# Shaping a nanobody around a methionine

A methionine on a helix stands out at this site on the SCP2 domain-containing protein from Burkholderia. Its flexible, greasy side chain faces a nanobody, our binder. All structures and outcomes here are computed, and none has been confirmed by experiment.

Target: MNAVDALQQLPTLYRGGDHVNKTIQFDISQPTYLRIRDGQCSAVEGQADDADLTLRLSDDDLVDLLSGKLDSTMAVMSGKLKLSGDVMLAQQIETLFDTKSLL

Starting nanobody: QVQLVESGGGLVQAGGSLRLSCAASGRTDGIYAMGWFRQAPGKEREFVAVVDVSSGRTDYAHSVKGRFTISRDNAKNTVYLQMNSLKPEDTAVYYCAVDLYGPDNELERYWGQGTQVTVSS

A model of the two together, with the target as the first chain:
Amino acid sequence: MNAVDALQQLPTLYRGGDHVNKTIQFDISQPTYLRIRDGQCSAVEGQADDADLTLRLSDDDLVDLLSGKLDSTMAVMSGKLKLSGDVMLAQQIETLFDTKSLL
Amino acid sequence: QVQLVESGGGLVQAGGSLRLSCAASGRTDGIYAMGWFRQAPGKEREFVAVVDVSSGRTDYAHSVKGRFTISRDNAKNTVYLQMNSLKPEDTAVYYCAVDLYGPDNELERYWGQGTQVTVSS
């Protein structure tokens, strides 16, 4: 599974029931963002105008992050992952999505 | 904010060992990662090792994996770097770093003053 395919699956794994209205930009080889509005999540290829959080990392590191092989704390300090914006949202990704079902 | 004080640097022969220490003080609430970087003359500062404060998980730069060990004393907000099998290319100023959430929920990184490690052949 490549990085874009993984991001396109995430909306189907969104747990729902949150009051989160956020846009999460992933700056990978093919930029893609997740848009969460009113309990619904969608994935859109491209750059969002209104991203609340931007993650910049390689495609392979994104796949490792989502599969649990790479820890987000390790990735940030080592420089594999660069965050900008609402960093608390970055910690919530595993809470918002059932990432264990990805694969 | 956060003050970081490194110690343990010095001169050592190739093949030898050193242990670096870094004590964090001040606003240590919210520190979620502690780590080490190094900067050799004429080079950019590079990542060496990190420990996750809550889980205790560690990671290392490829160049030091198997030779260096990062560890943490939870009670004292102190991180250590055990450096074994030292090589001349390990010669650098070693910097302690911590990552924490700032008052605006932004990621902040604080640096120590650095400690010189010199490995002679």
């Amino acid at each position: 599974m490549n990085a874009v395919d993984a991001l396109q699956q995430l909306p189907t794994l969104y747990r729902g029931g949150d009051h989160v209205n956020k846009t999460i930009q992933f700056d990978i080889s093919q930029p893609t963002y997740l848009r969460i509005r009113d309990g619904q999540c969608s994935a859109v290829e491209g750059q969002a105008d209104d991203a609340d959080l931007t993650l910049r990392l390689s495609d392979d590191d994104l796949v490792d992050l989502l599969s649990g092989k790479l820890d987000s704390t390790m990735a940030v300090m080592s420089g594999k992952l660069k965050l900008s914006g609402d960093v608390m949202l970055a910690q919530q990704i595993e809470t918002l999505f059932d990432t264990k079902s990805l694969l | 904010q956060v003050q970081l004080v490194e110690s343990g640097g010095g001169l050592v022969q190739a093949g030898g060992s050193l242990r670096l220490s870094c004590a964090a003080s001040g606003r240590t609430d919210g520190i979620y990662a502690m780590g080490w970087f190094r900067q050799a003359p004429g080079k950019e500062r590079e990542f060496v090792a990190v420990v996750d404060v809550s889980s205790g998980r560690t990671d290392y730069a490829h160049s030091v994996k198997g030779r260096f060990t990062i560890s943490r004393d939870n009670a004292k907000n102190t991180v250590y770097l055990q450096m074994n099998s030292l090589k001349p290319e390990d010669t650098a100023v070693y910097y302690c770093a911590v990552d924490l959430y700032g008052p605006d929920n932004e990621l902040e990184r604080y640096w120590g003053q650095g400690t010189q490690v010199t490995v002679s052949s």

Numbering runs sequentially along each chain, without an antibody scheme. Every trial mutates the nanobody and is compared with the parent, the best design so far.

## CDR3 and its neighbours

Trial 1. Binder Asp99 rests against target Met77, and Leu107 against target Val87. What do D99Q and L107V do?

Prediction: The variant ranks far lower, with no reliable bound pose. Losing a charge or shortening a hydrophobic side chain could each be responsible.

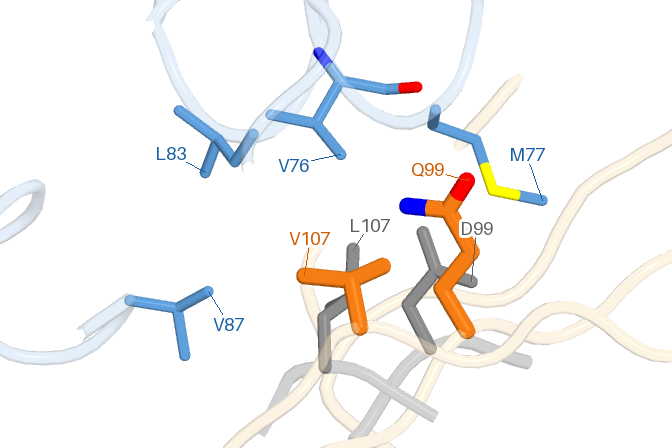
D99Q and L107V near target Val76, Met77, Leu83 and Val87, with old side chains gray, new ones orange and target residues blue. These views use one predicted model apiece and draw its polar contacts as dashes; a bond that most other predictions lack is treated as absent in the text.

Trial 2. Binder Ala97 grazes target Met77, while Tyr101 contacts target Val87, Met88 and Gln91, hydrogen-bonding to the last. How do A97T and Y101F fare?

Prediction: They are expected to reduce affinity sharply, and no clear pose emerges. Phenylalanine lacks the hydrogen-bonding hydroxyl, but threonine's added bulk may matter as much.

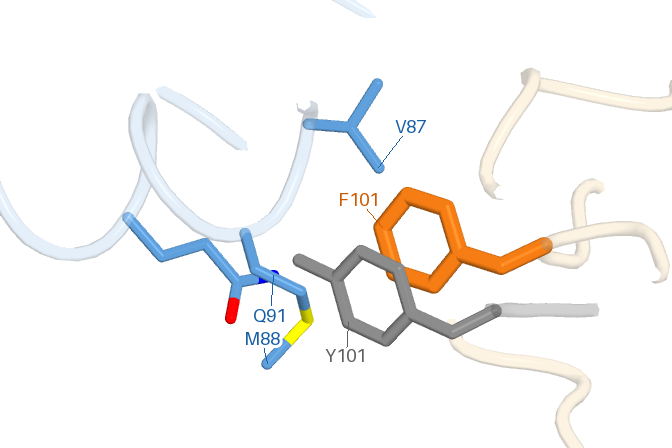
Y101F beside target Val87, Met88 and Gln91.

Trial 3. Binder Arg57 forms a salt bridge with target Asp71, and Val98 brushes target Met77. What follows from R57H and V98F?

Prediction: The pair is predicted to be tolerated, and the parent stays. His57 only skims Asp71, and Phe98 makes no lasting contact. Gains elsewhere, including a hydrogen bond from binder Arg109 to the Met77 backbone, may offset the lost bridge.

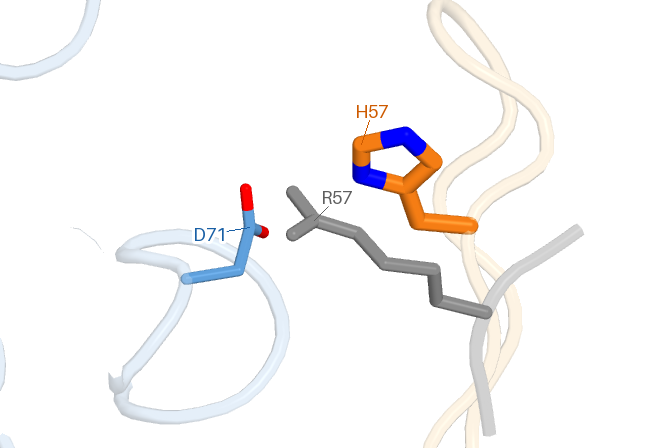
R57H beside target Asp71.

Trial 4. Binder Gly35 lightly touches target Met77, and Tyr101 lies across target Val87, Met88 and Gln91. What about G35S with Y101E?

Prediction: This ranks much lower and has no dependable pose. A charge probably suits the greasy Val87 and Met88 poorly, though serine may also contribute.

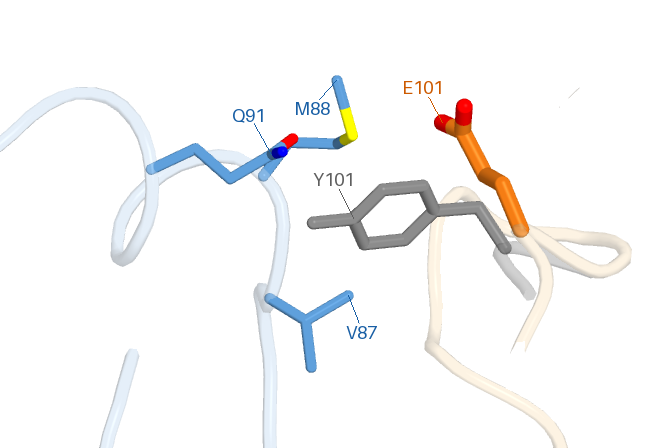
Y101E laid onto the parent's pose, by target Val87, Met88 and Gln91.

Trial 5. Binder Asp52 contacts target Thr73 and Met74 and hydrogen-bonds to Thr73, but sits near the like charge of target Asp71. Asp99 meets target Met77. What comes of D52N and D99W?

Prediction: The combination is predicted to be severely damaging, leaving the pose uncertain. Asparagine should ease the repulsion, so the bulky tryptophan is the likelier suspect.

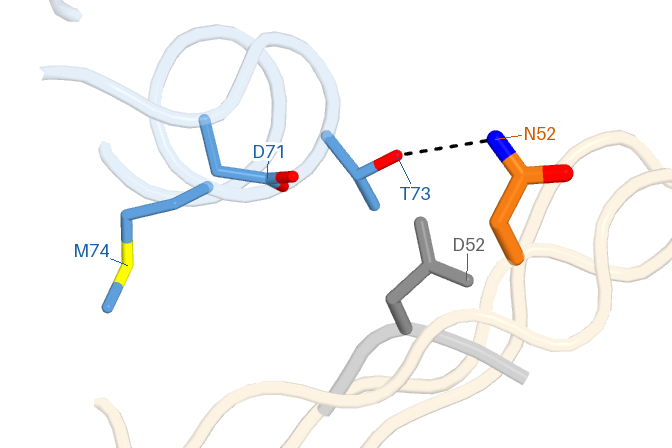
D52N near target Asp71, Thr73 and Met74.

Trial 6. Binder Met34 and Ala97 both just reach target Met77. How do M34R and A97L compare?

Prediction: They rank lower, without a trustworthy pose. Position 34 usually points into a nanobody's core, where a charge is costly, and leucine may crowd Met77.

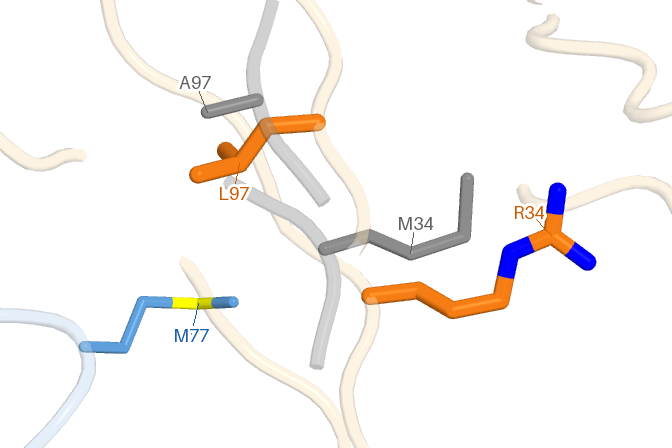
A97L and M34R near target Met77.

Trial 7. Binder Tyr101 spans target Val87, Met88 and Gln91, while Gly102 has no stable target contact. What do Y101I and G102S bring?

Prediction: They are expected to enhance affinity, and this becomes the parent. Ile101 touches Val87 and Gln91, while Ser102 stays clear of the target. Binder Asn105 gains hydrogen bonds to target Asp86 and the Met88 backbone, and Arg109 now leans on target Met77. The loop may settle better, through either mutation or both.

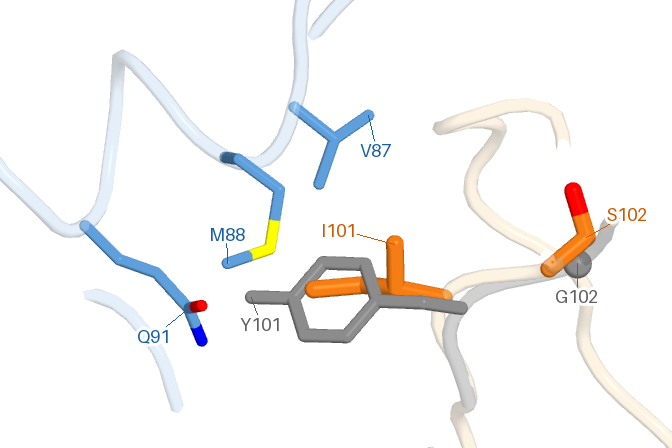
Y101I and G102S near target Val87, Met88 and Gln91.

Trial 8. Binder Asp99 touches target Met77, and Asn105 hydrogen-bonds to target Asp86 and the Met88 backbone. What happens with D99H and N105D?

Prediction: The ranking falls steeply, and no convincing pose remains. Aspartate cannot donate a side-chain hydrogen bond and would repel Asp86, while histidine may fit poorly beside Met77.

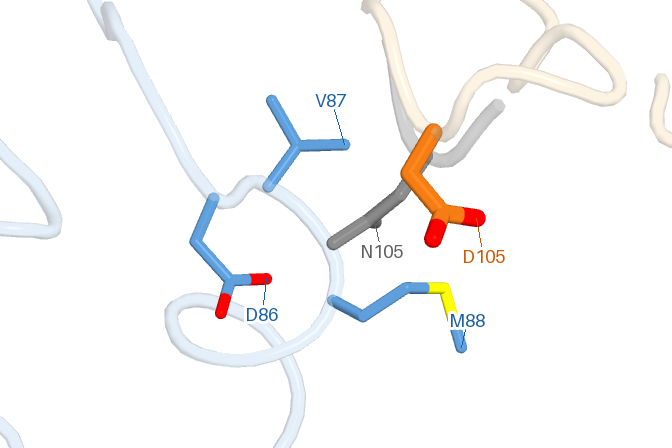
N105D beside target Asp86, Val87 and Met88.

## The surface facing target Met77

Trial 9. Binder Ala33 skims target Thr73 and Met77, and Val50 sits against target Met74 and Met77. What is the effect of A33Q and V50I?

Prediction: A large loss of affinity is expected, with the pose unresolved. Both side chains grow, perhaps taking space the methionines need.

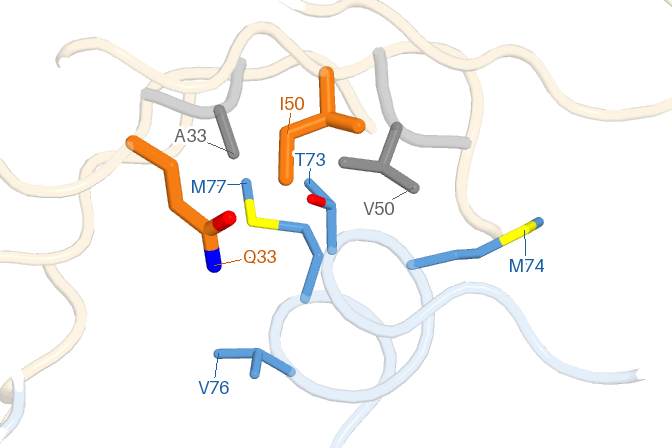
V50I and A33Q near target Thr73, Met74, Val76 and Met77.

Trial 10. Binder Ala33 lightly meets target Thr73 and Met77, and Asn105 bonds to target Asp86 and Met88. Where do A33L and N105F lead?

Prediction: The variant ranks lower. Leu33 reaches target Val76 and Met77, but the nanobody shifts, Phe105 only grazes target Gly85 and Val87, and binder Asp52 loses its bond to Thr73. Extra hydrophobic contact apparently cannot replace these hydrogen bonds.

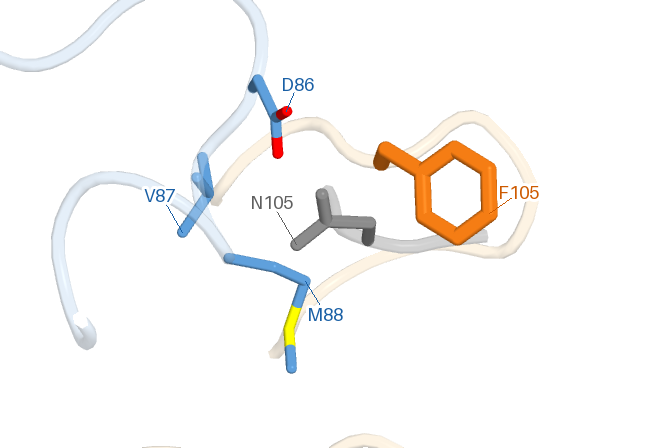
N105F near target Asp86, Val87 and Met88.

Trial 11. Binder Tyr32 touches target Thr73, and Leu107 touches target Val87. What do Y32F and L107V change?

Prediction: The ranking is about level, so the parent stays. Phe32 keeps Thr73 and adds target Val76, while Val107 still reaches Val87. This points toward D99Q as the problem in trial 1, though that parent differed.

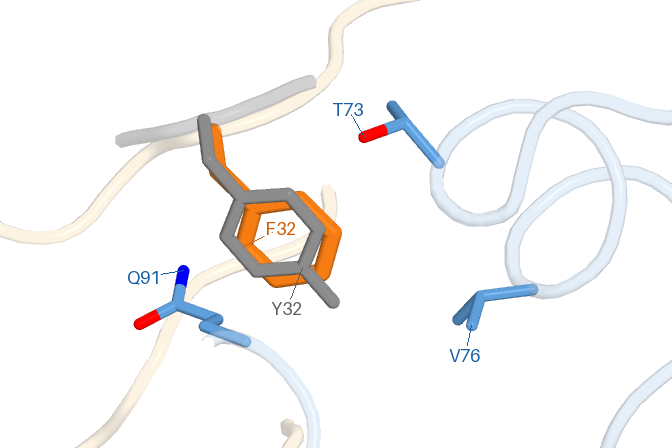
Y32F near target Thr73, Val76 and Gln91.

Trial 12. Binder Gly35 brushes target Met77, and Asp99 rests on it. How do G35A and D99E perform?

Prediction: They are predicted to be tolerated, without displacing the parent. Both keep their Met77 contacts. Alanine adds little bulk, and glutamate preserves a charge that may matter, although no salt bridge to the target explains why.

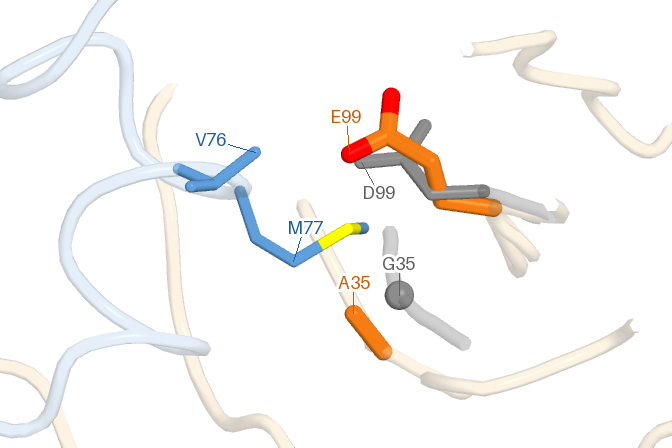
D99E and G35A near target Val76 and Met77.

Trial 13. Binder Val50 contacts target Met74 and Met77, and Leu107 contacts target Val87. What about V50F with L107V?

Prediction: The pair ranks far lower, with no credible pose. Because L107V was tolerated alongside Y32F, the large ring at 50 is the probable cause.

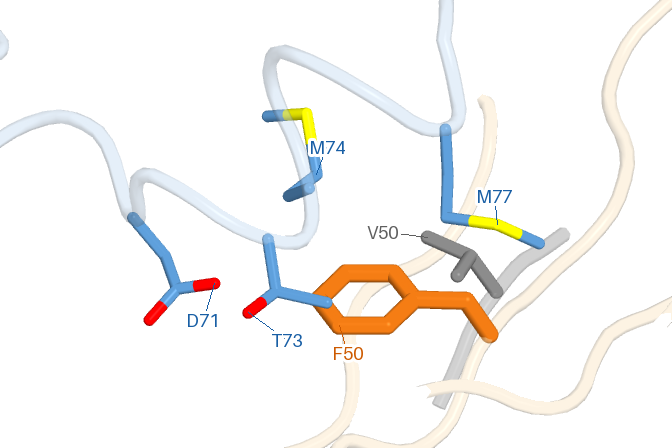
V50F near target Asp71, Thr73, Met74 and Met77.

Trial 14. Binder Gly35 grazes target Met77, while Arg109 lies against it and hydrogen-bonds to the target Val76 backbone. What results from G35R and R109K?

Prediction: These are predicted to be highly damaging, and the pose is indeterminate. Arginine probably overfills position 35, and lysine may not reproduce the backbone bond.

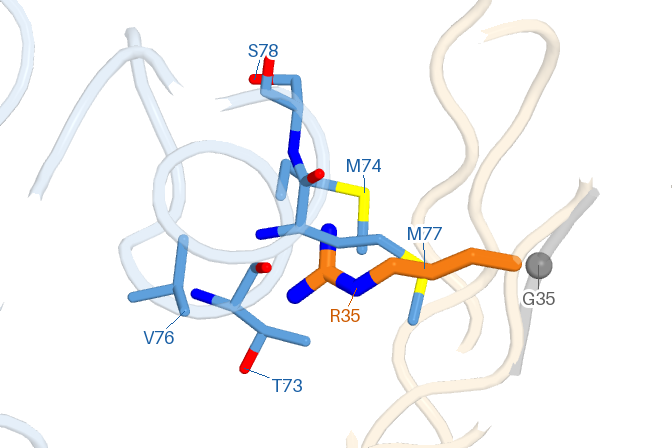
G35R laid onto the parent's pose, near target Thr73, Met74, Val76, Met77 and Ser78.

## CDR2 and the helix beside it

Trial 15. Binder Arg57 pairs with target Asp71, and Arg109 holds target Val76 and Met77. How do R57K and R109G fare?

Prediction: Affinity is expected to drop greatly, and no firm pose is found. Lysine keeps the charge at 57, so removing the side chain at 109 seems the likelier cause.

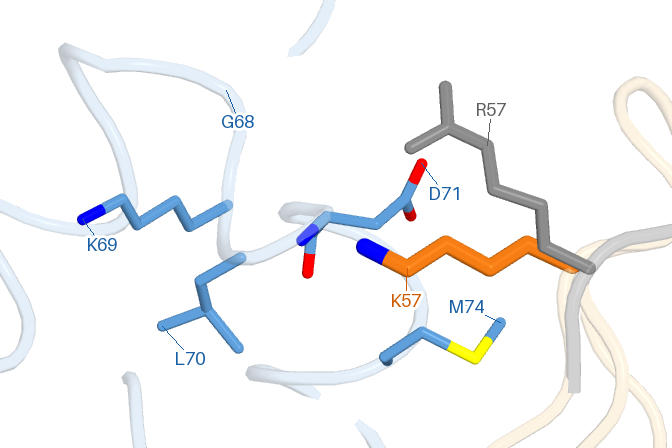
R57K laid onto the parent's pose, near target Gly68, Lys69, Leu70, Asp71 and Met74.

Trial 16. Binder Ala97 skims target Met77, and Asp99 contacts it. What do A97G and D99L do?

Prediction: They rank lower. Gly97 still brushes Met77 and Leu99 adds target Val76, but the binder moves and its Phe47 leaves target Met77 and Ser78. A greasier contact may come at the expense of the overall fit.

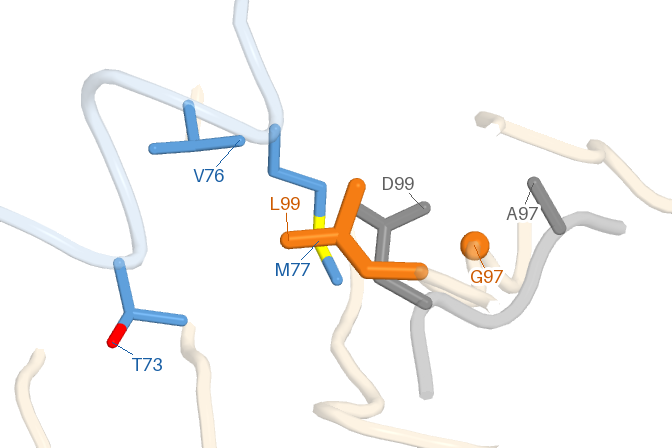
D99L and A97G near target Thr73, Val76 and Met77.

Trial 17. Binder Arg57 bridges to target Asp71, and Ala97 just touches target Met77. What follows from R57N and A97F?

Prediction: This variant ranks much lower and lacks a reliable pose. The bridge seemed dispensable in trial 3, which suggests crowding by phenylalanine.

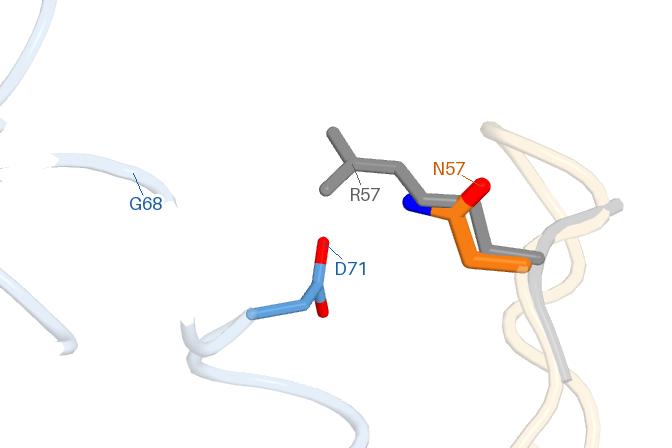
R57N laid onto the parent's pose, near target Gly68 and Asp71.

Trial 18. Binder Tyr32 and Asp52 both touch target Thr73, with Asp52 hydrogen-bonding to it and lying near target Asp71. What comes of Y32Q and D52N?

Prediction: The pair is predicted to be advantageous and is carried forward. Gln32 hydrogen-bonds to target Gln91, and Asn52 to Asp71. Binder Arg57 trades its salt bridge for bonds to the backbone of target Gly68 and Lys69, and binder Asp59 pairs with target Lys80. Relieving the repulsion plausibly helps, but neither mutation is tested alone.

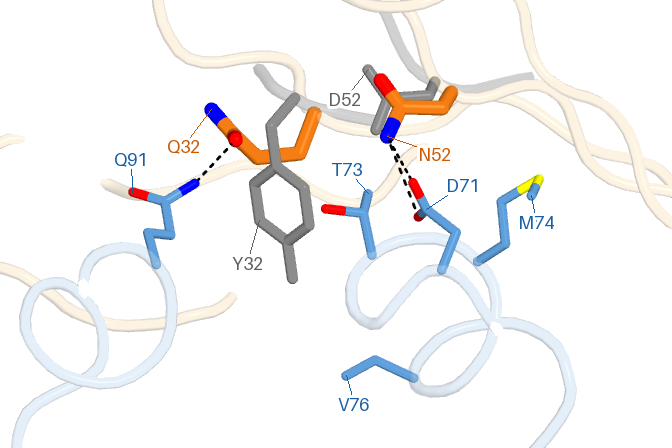
D52N and Y32Q near target Asp71, Thr73, Met74, Val76 and Gln91.

## The whole interface

The best design carries Y32Q, D52N, Y101I and G102S. It ranks far higher than the start, and its predicted interface is moderately confident.

Final nanobody: QVQLVESGGGLVQAGGSLRLSCAASGRTDGIQAMGWFRQAPGKEREFVAVVNVSSGRTDYAHSVKGRFTISRDNAKNTVYLQMNSLKPEDTAVYYCAVDLISPDNELERYWGQGTQVTVSS

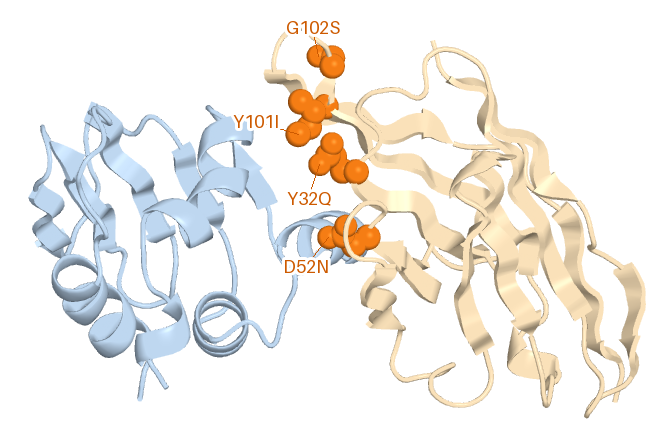
The final complex, with the target pale blue, the binder pale orange and side chains that differ from the start as orange spheres.

The predictions favor a roomy, largely hydrophobic seat for target Met77, formed by binder Phe37, Phe47 and Val50 and flanked by Arg109 and an acidic residue at 99. Keep glycine or alanine at binder position 35, and alanine at 33 and 97.

Around that seat, they favor binder Ile101 against target Val87, in a loop carrying Ser102, and neutral amides at 32, 52 and 105 to bond with target Gln91, Asp71 and Asp86 respectively. Binder Arg57 reaches the target backbone, and Asp59 complements target Lys80.

They disfavor added bulk at binder positions 33, 50 and 97, loss of the acid at 99 or the arginine at 109, and negative charges facing the target's aspartates. Since every trial paired two mutations, these preferences remain inferences.